# A minibinder against the cyclic pyranopterin monophosphate synthase MoaC

A surface that mixes hydrocarbon with charge poses a double problem. A partner must cover the nonpolar side chains while leaving the charged groups either in water or suitably paired. Such a surface occurs on cyclic pyranopterin monophosphate synthase MoaC from a Chloroflexota bacterium, here the target of a 63-residue minibinder. All structures and changes in binding described below are computed predictions, not measurements.

Target sequence: MSEEQSINMSDISNKESSNRYASAMCEVVVNQEIIDKINNHSLPKGDIIAAAKLAGILAVKKTHEMIPLCHAIPVSNADVSILLPNIQEDKLVIKIISVVESFYKTGVEMEALAAVSIAGLTIYDMTKSISHSVELKNIRLLEKRGGKSGDYKAKN

Starting binder sequence: QKNFNDILDRIGKEDVEIEQEDPNTMKVTLEDGDYVLVKKEDDELILTLFDKDGNELEKASSQ

Folding the sequences together gives this model.
């Protein structure tokens, strides 16, 4: 008899809901021309900050559709912050920070990570006519709170 | 820019239903039946908030 191959979601039917918080980051490496065009509101596709924020927030709502083993989660807050680099830094990096909150049976780490990832890709899409060397780097969880696995906070 | 951020805040804090109405238009329905149309027009995003009866409440663009 052949063995059946399967993929299973975590069973959360017996878990109690609790307050869940997650924050994640992404870094987008750009050049000075891109930063200048952002500051002058002269990008061909319009306001990159507004577009990236929208994309990240929508990605939170669609995470369970894109990552098959993630549960659908009733998110009570999704926020995306876009931080432009200082002009005197050696590296020109746009920082993206997400915050996701829920009252639910599982955490929102994947939603927070998806938010910064899709916001970062939105920045790439809106800047690729200027440079194909834009890179997404350092996509990671910054903090999570709640749940039985305990809290996490990145060191930096 | 304020109107744009106010609409984003509602989308982030409410349960929403998202529908692609055509290649350039997405509809985001909010908890109370208000909804946002997200339209791609030329080189900008246009967000229009409607009440549940279809009256325009707020309009913002990404520019």
């Amino acid at each position: 008899m052949s063995e059946e191959q399967s993929i299973n979601m975590s069973d959360i039917s017996n878990k109690e809901s609790s307050n869940r918080y997650a924050s994640a980051m992404c870094e987008v490496v750009v050049n000075q021309e891109i930063i200048d065009k952002i500051n002058n509101h002269s990008l061909p596709k319009g306001d990159i900050i507004a577009a990236a924020k929208l994309a990240g927030i929508l990605a939170v709502k669609k995470t369970h559709e894109m990552i098959p083993l993630c549960h659908a989660i009733p998110v009570s807050n999704a926020d995306v912050s876009i931080l432009l680099p200082n002009i005197q830094e050696d590296k020109l990096v746009i920082k993206i920070i997400s915050v996701v909150e829920s009252f639910y049976k599982t955490g929102v780490e994947m939603e927070a990570l998806a938010a910064v990832s899709i916001a970062g890709l939105t920045i790439y899409d809106m800047t690729k006519s200027i440079s194909h060397s834009v890179e997404l780097k350092n996509i990671r969880l910054l903090e999570k709170r709640g749940g039985k696995s305990g809290d996490y906070k990145a060191k930096n | 820019q304020k109107n744009f951020n106010d609409i984003l805040d509602r989308i982030g804090k409410e349960d929403v239903e998202i529908e692609q109405e055509d290649p350039n238009t997405m509809k985001v329905t909010l908890e109370d039946g208000d909804y946002v149309l997200v339209k791609k027009e030329d080189d900008e995003l246009i967000l229009t908030l409607f009440d549940k009866d279809g009256n325009e409440l707020e309009k913002a663009s990404s520019q």

The target's site has a helical face on which A50, A51, L54, I57 and L58 lie among K53, K61 and K62. On one side is the loop P44 to D47, and on the other are P74, V75 and the strand S76 to A78.

The binder's first helix lays F4 on target A50, L8 on target K53 and L54, and I11 on target I57. Its backbone at I11, G12 and E14 hydrogen-bonds to target K61, while its strands contribute I18, M26 and L45. Every replacement is made in the binder, and each variant is compared with the template, the best design up to that point.

1. Predicted binding after G to M at position 12, K to H at position 13 and K to S at position 40: sharply reduced, tentatively. The variant has no reliable modelled pose. In the template, G12 ends the first helix with backbone hydrogen bonds to target K61 and A78, loop residue K13 rests on target N77, and K40 makes no lasting contact. A methionine may crowd the close approach that glycine permits, though its effect is not isolated.

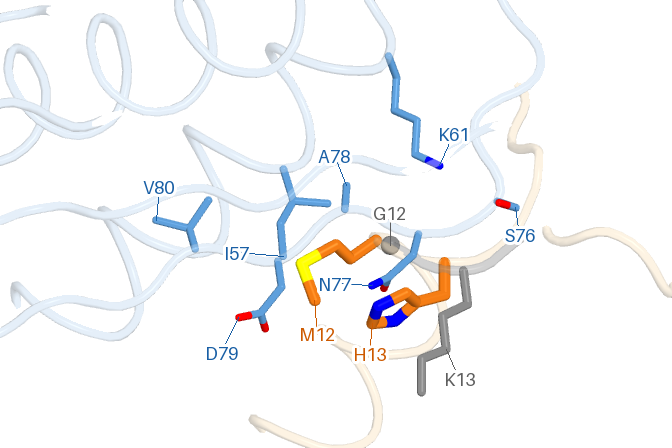
G to M at position 12 and K to H at position 13, laid onto the template's pose near target K61, N77 and A78, with old side chains gray, new ones orange and target residues blue. In every panel, a dashed line is a polar contact in that particular model; the text goes by what most predictions agree on, which may be fewer bonds.

2. Carrying K to T at position 13 and I to Q at position 18, the binder is predicted to be weaker than the template. T13 lies against target S76 instead of N77. In the first strand, Q18 keeps isoleucine's contact with target K62 but gives up L58. Binder V28 takes up L58, while binder L45 leaves target A51. A polar amide is plausibly a poorer neighbor for that leucine.

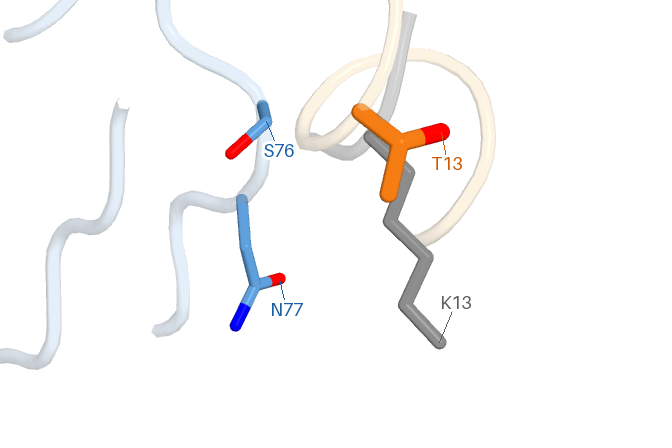
K to T at position 13, with target S76 and N77.

3. There is reason to expect that F to M at position 4, N to K at position 5 and D to L at position 43 make binding neither stronger nor weaker. M4 covers target A50 as phenylalanine does, and helix position 5 loses only a glancing contact with target K53. Loop residue 43, previously marginal, now rests on target P44 and forms a backbone hydrogen bond with G46. These contacts bring no net gain, and the template stands.

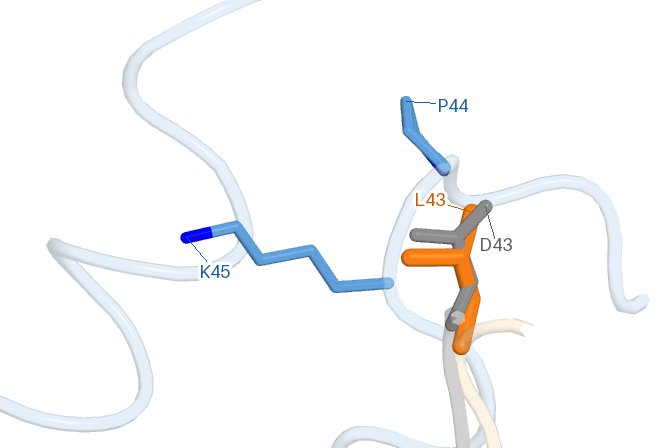
D to L at position 43, with target P44 and K45.

4. If F to I at position 4 and M to V at position 26 were made, predicted binding would be compromised. I4 only grazes target A50, and V26, in the second strand, loses methionine's contact with target L58. Both new side chains are shorter and branch near the backbone, so insufficient reach is a likely explanation.

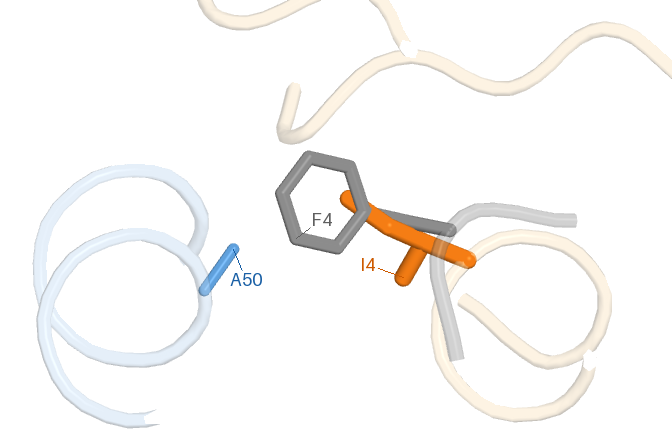
F to I at position 4, with target A50.

5. Predicted binding after L to F at position 8, V to E at position 16 and L to F at position 47: reduced, tentatively. No dependable pose emerges. In the template, L8 lies against target K53 and L54, loop residue V16 against target K61, and strand residue L47 at the fringe of target L54. The rings may be too bulky, or glutamate may be a poor substitute for valine's nonpolar contact.

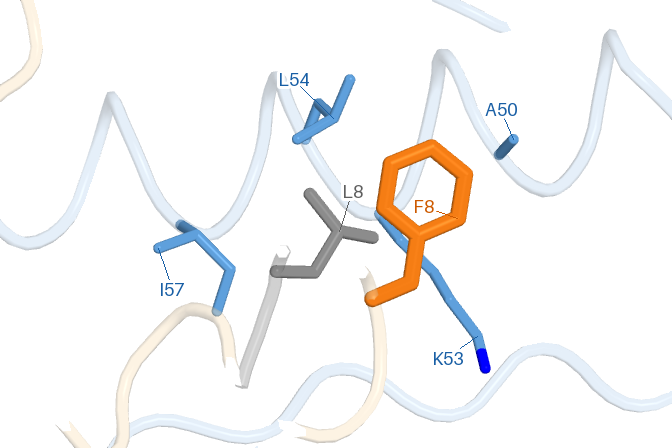
L to F at position 8, with target A50, K53, L54 and I57.

6. Carrying F to Y at position 4 and D to N at position 43, the binder is predicted to be stronger than the template. Y4 still covers target A50 and adds a hydrogen bond to its backbone, which phenylalanine's side chain cannot do. N43 settles against target P44 and K45 and bonds to the P44 backbone. Unlike aspartate, an amide can donate a hydrogen bond to a carbonyl. Either replacement may contribute, and both pass into the new template.

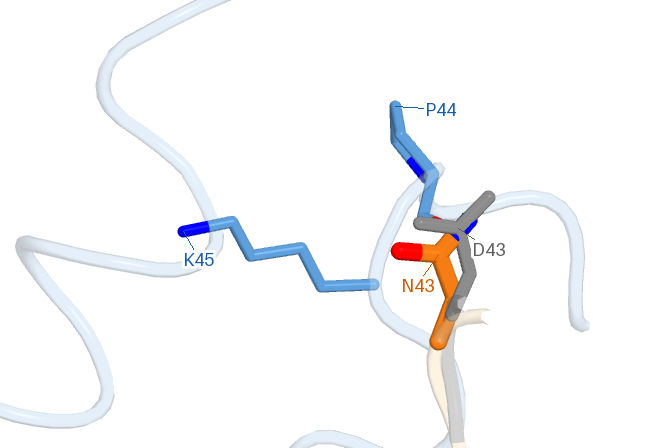
D to N at position 43, with target P44 and K45.

7. There is reason to expect that I to V at position 11 and N to D at position 43 make binding weaker. V11 retains the backbone hydrogen bond to target K61 but, one carbon smaller, no longer packs against I57. D43 loses asparagine's contacts with target P44 and K45 and merely brushes D47. The cost is probably shared between lost packing and the lost hydrogen bond to P44.

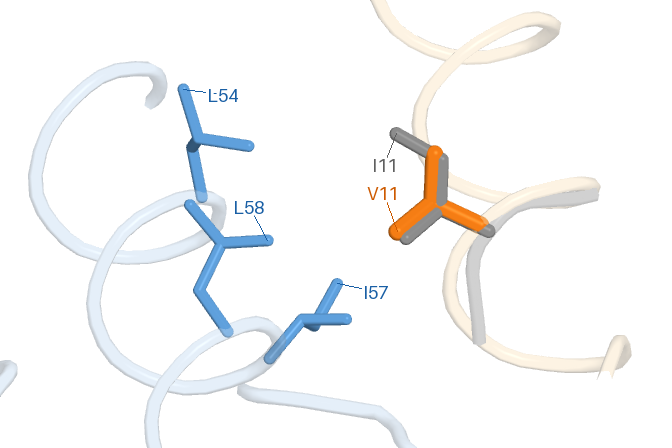
I to V at position 11, with target L54, I57 and L58.

8. If L to K at position 8, V to M at position 38 and L to W at position 47 were made, predicted binding would be severely compromised. The pose becomes uncertain. The template's L8 now sits among target K53, L54 and I57, where lysine would bring positive charge close to hydrocarbon and to another lysine. Strand residues V38 and L47 only skim target L54, and enlarging them could also disturb the binder's own packing.

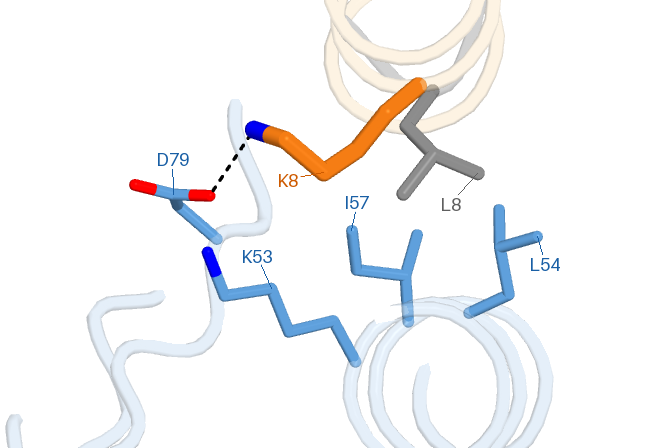
L to K at position 8, with target K53, L54, I57 and D79.

9. Predicted binding after L to Q at position 8, K to P at position 13 and N to A at position 43: greatly reduced, tentatively. Again no pose is well defined. Glutamine puts a polar group where leucine meets target L54 and I57, proline constrains the loop beside target N77, and alanine removes the amide that engages target P44. Any of these could be responsible.

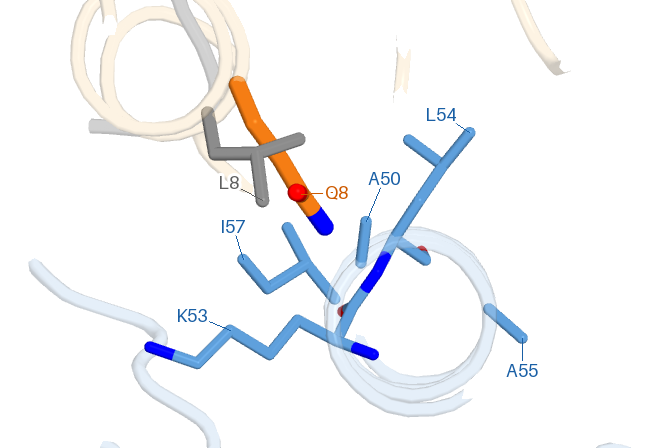
L to Q at position 8, laid onto the template's pose beside target K53, L54 and I57.

10. Carrying L to K at position 8, K to R at position 13 and Q to N at position 63, the binder is predicted to be much weaker than the template. It finds no convincing pose. Arginine preserves the charge beside target N77, and the terminal Q63 hardly meets target G46 and D47. Suspicion therefore falls on the loss of L8 from its nonpolar pocket, as in variant 8.

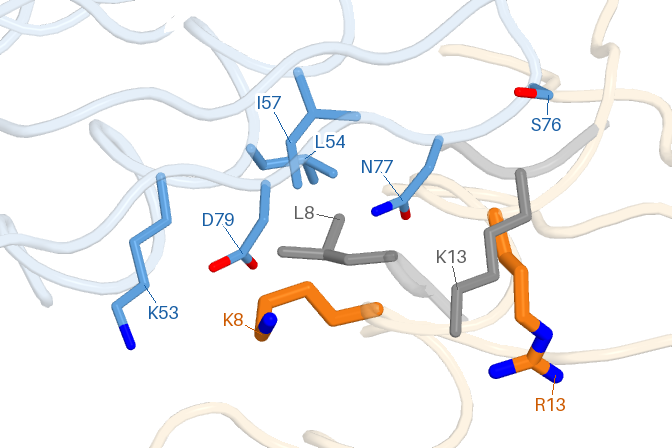
L to K at position 8 and K to R at position 13, with target K53, L54, I57, S76 and N77.

11. There is reason to expect that N to D at position 5, M to E at position 26 and Q to N at position 63 make binding stronger. E26 trades methionine's packing on target L58 for a salt bridge with K62, a natural partner for a carboxylate. N63 gains a hydrogen bond to the backbone of target D47, while D5 makes no persistent contact. Elsewhere, binder D15 meets target P74 and binder I18 meets target K61, although binder N43 slips off target P44. The new polar pairings plausibly explain the gain, and this variant becomes the template.

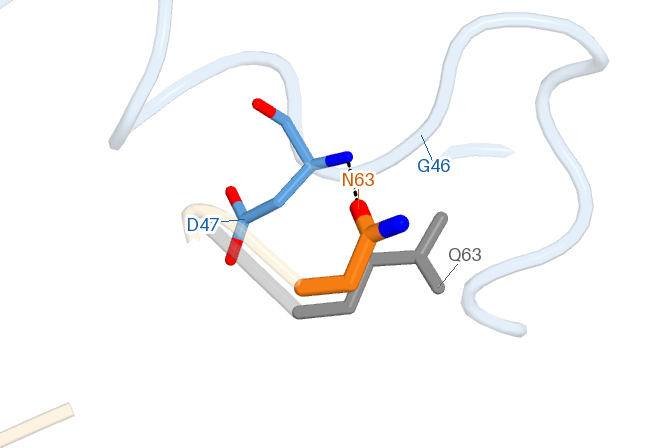
Q to N at position 63, with target G46 and D47.

12. If Y to I at position 4 and K to Q at position 13 were made, predicted binding would be badly compromised. I4 packs against target A50 but cannot supply tyrosine's hydrogen bond. Position 13 is peripheral to target S76 and N77 both before and after. The bonds from binder G12 to target K61 and from binder N63 to target D47 also vanish, and binder D9 approaches the like-charged target D79. Losing the tyrosine may unsettle the whole interface.

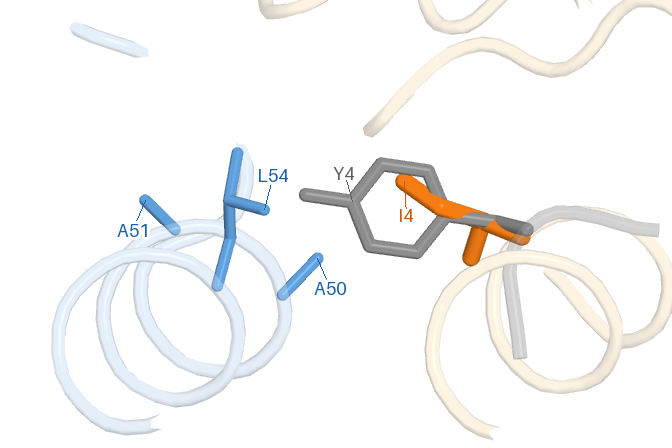
Y to I at position 4, with target A50, A51 and L54.

13. Predicted binding after G to S at position 12, I to F at position 18 and L to A at position 47: markedly reduced, tentatively. S12 presses on target I57 and A78 and keeps the bond to K61, but glycine's backbone pairing with A78 is gone. F18 adds target L58 to its contacts with K61 and K62, and A47 loses a faint contact with target L54. Binder Y4 and N63 lose their hydrogen bonds, and binder D15 leaves target P74. The added packing apparently does not repay these losses.

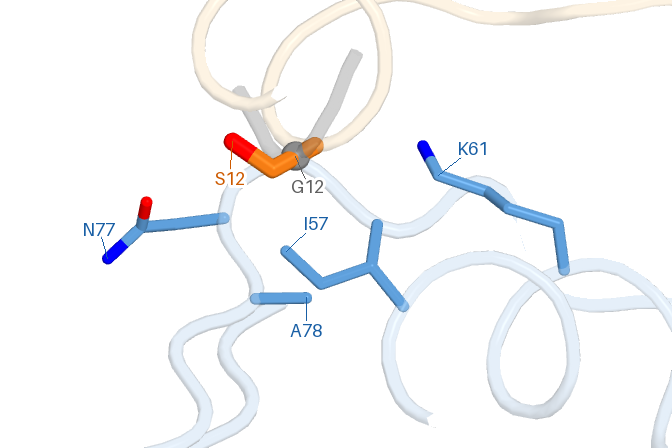
G to S at position 12, with target I57, K61, N77 and A78.

14. Carrying I to F at position 11, E to W at position 14 and D to F at position 15, the binder is predicted to be far weaker than the template. No trustworthy pose is obtained. In the template, I11 fits against target I57, the backbones of I11 and E14 bond to target K61, and D15 touches target P74. Three aromatic rings may overfill this closely fitted turn.

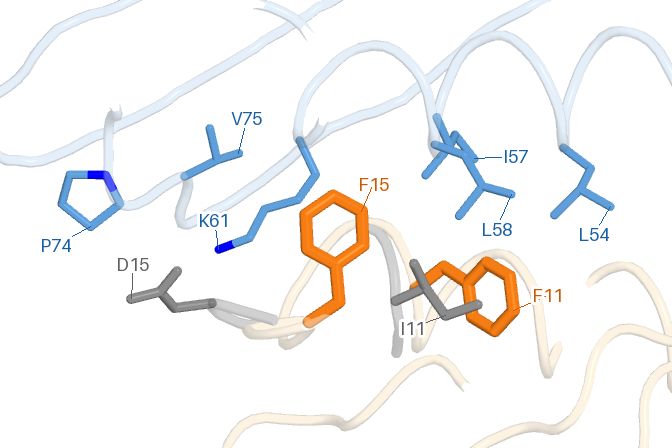
I to F at position 11 and D to F at position 15, with target I57, K61, P74 and V75.

15. There is reason to expect that Y to M at position 4, E to D at position 41 and N to D at position 43 make binding weaker. M4 covers target A50 without bonding to it. D43 still rests on target K45, and strand position 41 stays clear of the target. The bonds from binder G12 to target K61 and from binder N63 to target D47 lapse, despite new contacts from binder L47 and S62. Methionine appears tolerable in place of phenylalanine in variant 3, so the missing hydroxyl is a reasonable suspect here.

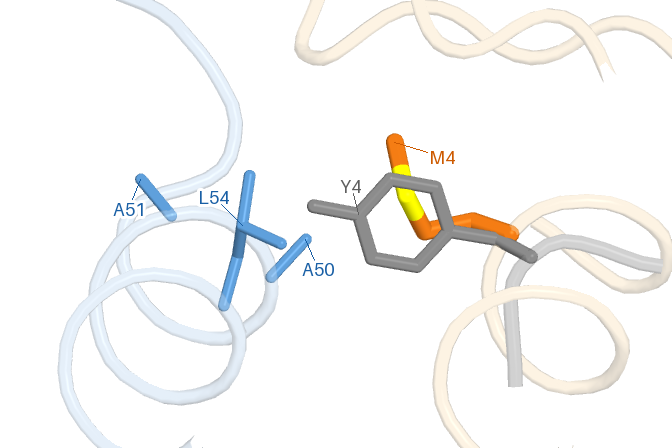
Y to M at position 4, with target A50, A51 and L54.

16. If Q to N at position 1, L to F at position 30 and L to I at position 45 were made, predicted binding would be improved. Positions 1 and 30 have no stable contact with the target in either form. I45, in the fourth strand, covers target A51 and L54 just as leucine does. The contacts do not explain the gain, which might arise within the binder's own fold. All three replacements enter the template.

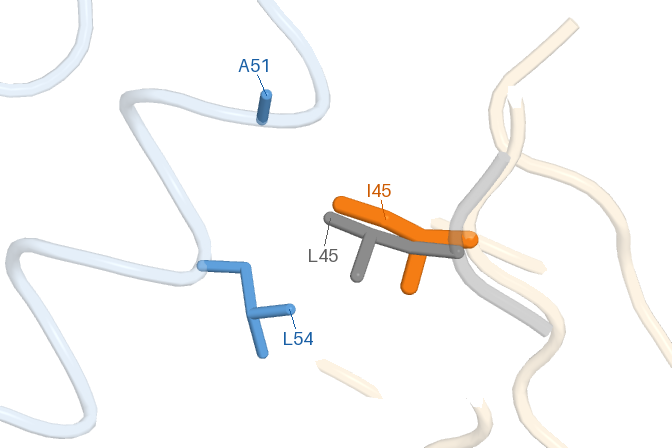
L to I at position 45, with target A51 and L54.

17. Predicted binding after L to A at position 8, V to A at position 38 and D to F at position 42: steeply reduced, tentatively. A8 scarcely reaches target L54 and I57, A38 loses its slight contact with L54, and loop position 42 remains away from the target. Binder D9 gains a salt bridge with target K53 but nears target D79, while binder K13 and N43 lose their packing. The smaller side chains probably leave the nonpolar center underfilled.

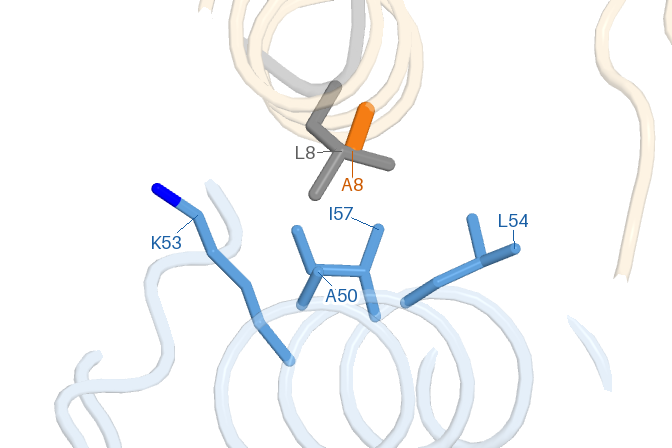
L to A at position 8, with target A50, K53, L54 and I57.

18. Carrying L to I at position 8, E to L at position 26 and S to N at position 62, the binder is predicted to be much weaker than the template. I8 keeps target L54 and I57 but loses K53. L26 forfeits the salt bridge with target K62 and only grazes L58. Near the binder's terminus, the previously marginal position 62 gains hydrogen bonds to the backbone of target K45 and D47, but binder N63 loses its bond to D47 and binder G12 its bond to target K61. Altered shape at position 8 and lost charge at position 26 are both plausible causes.

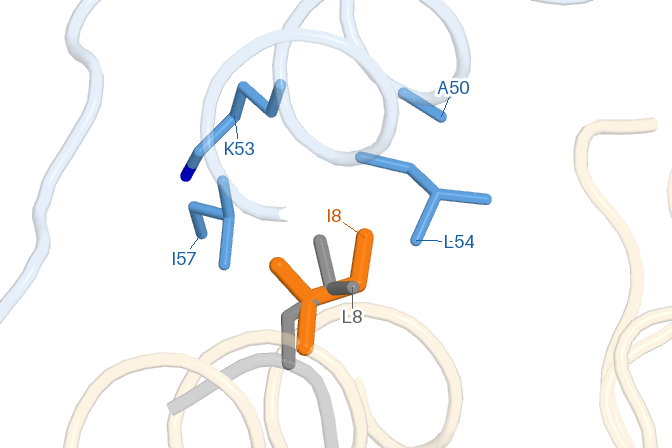
L to I at position 8, with target A50, K53, L54 and I57.

The best design is variant 16, which combines the replacements of variants 6, 11 and 16. Its modelled interface is well defined, and it is predicted to bind far better than the starting design.

Final binder sequence: NKNYDDILDRIGKEDVEIEQEDPNTEKVTFEDGDYVLVKKEDNEIILTLFDKDGNELEKASSN

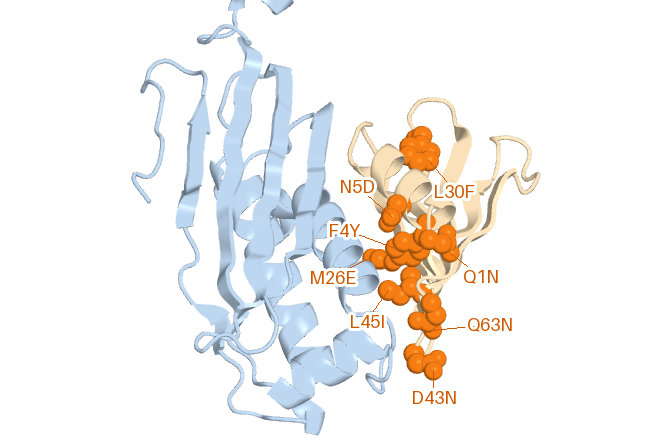
The final complex, with the target pale blue, the binder pale orange and the side chains that differ from the start as orange spheres.

The predictions favor a closely fitted nonpolar center bordered by specific polar contacts, although no replacement is tested alone and each preference is an inference. At the center, they favor binder L8 against target K53, L54 and I57, binder I11 against target I57, and a branched aliphatic residue at binder position 45 over target A51 and L54. Binder V16 and I18 lie against target K61, with I18 also reaching K62. Glycine is preferred at binder position 12, where the backbone pairs with target A78 and joins its neighbors in bonding to target K61.

Around the border, the predictions favor tyrosine at binder position 4 to cover and hydrogen-bond target A50, and glutamate at position 26 to pair with target K62. Asparagine suits position 43, beside target K45, and position 63, at the backbone of target D47. They disfavor exchanging L8 for smaller, aromatic, polar or differently branched residues, adding a side chain at position 12, removing the hydroxyl at position 4, and crowding the turn around target K61 with aromatic rings.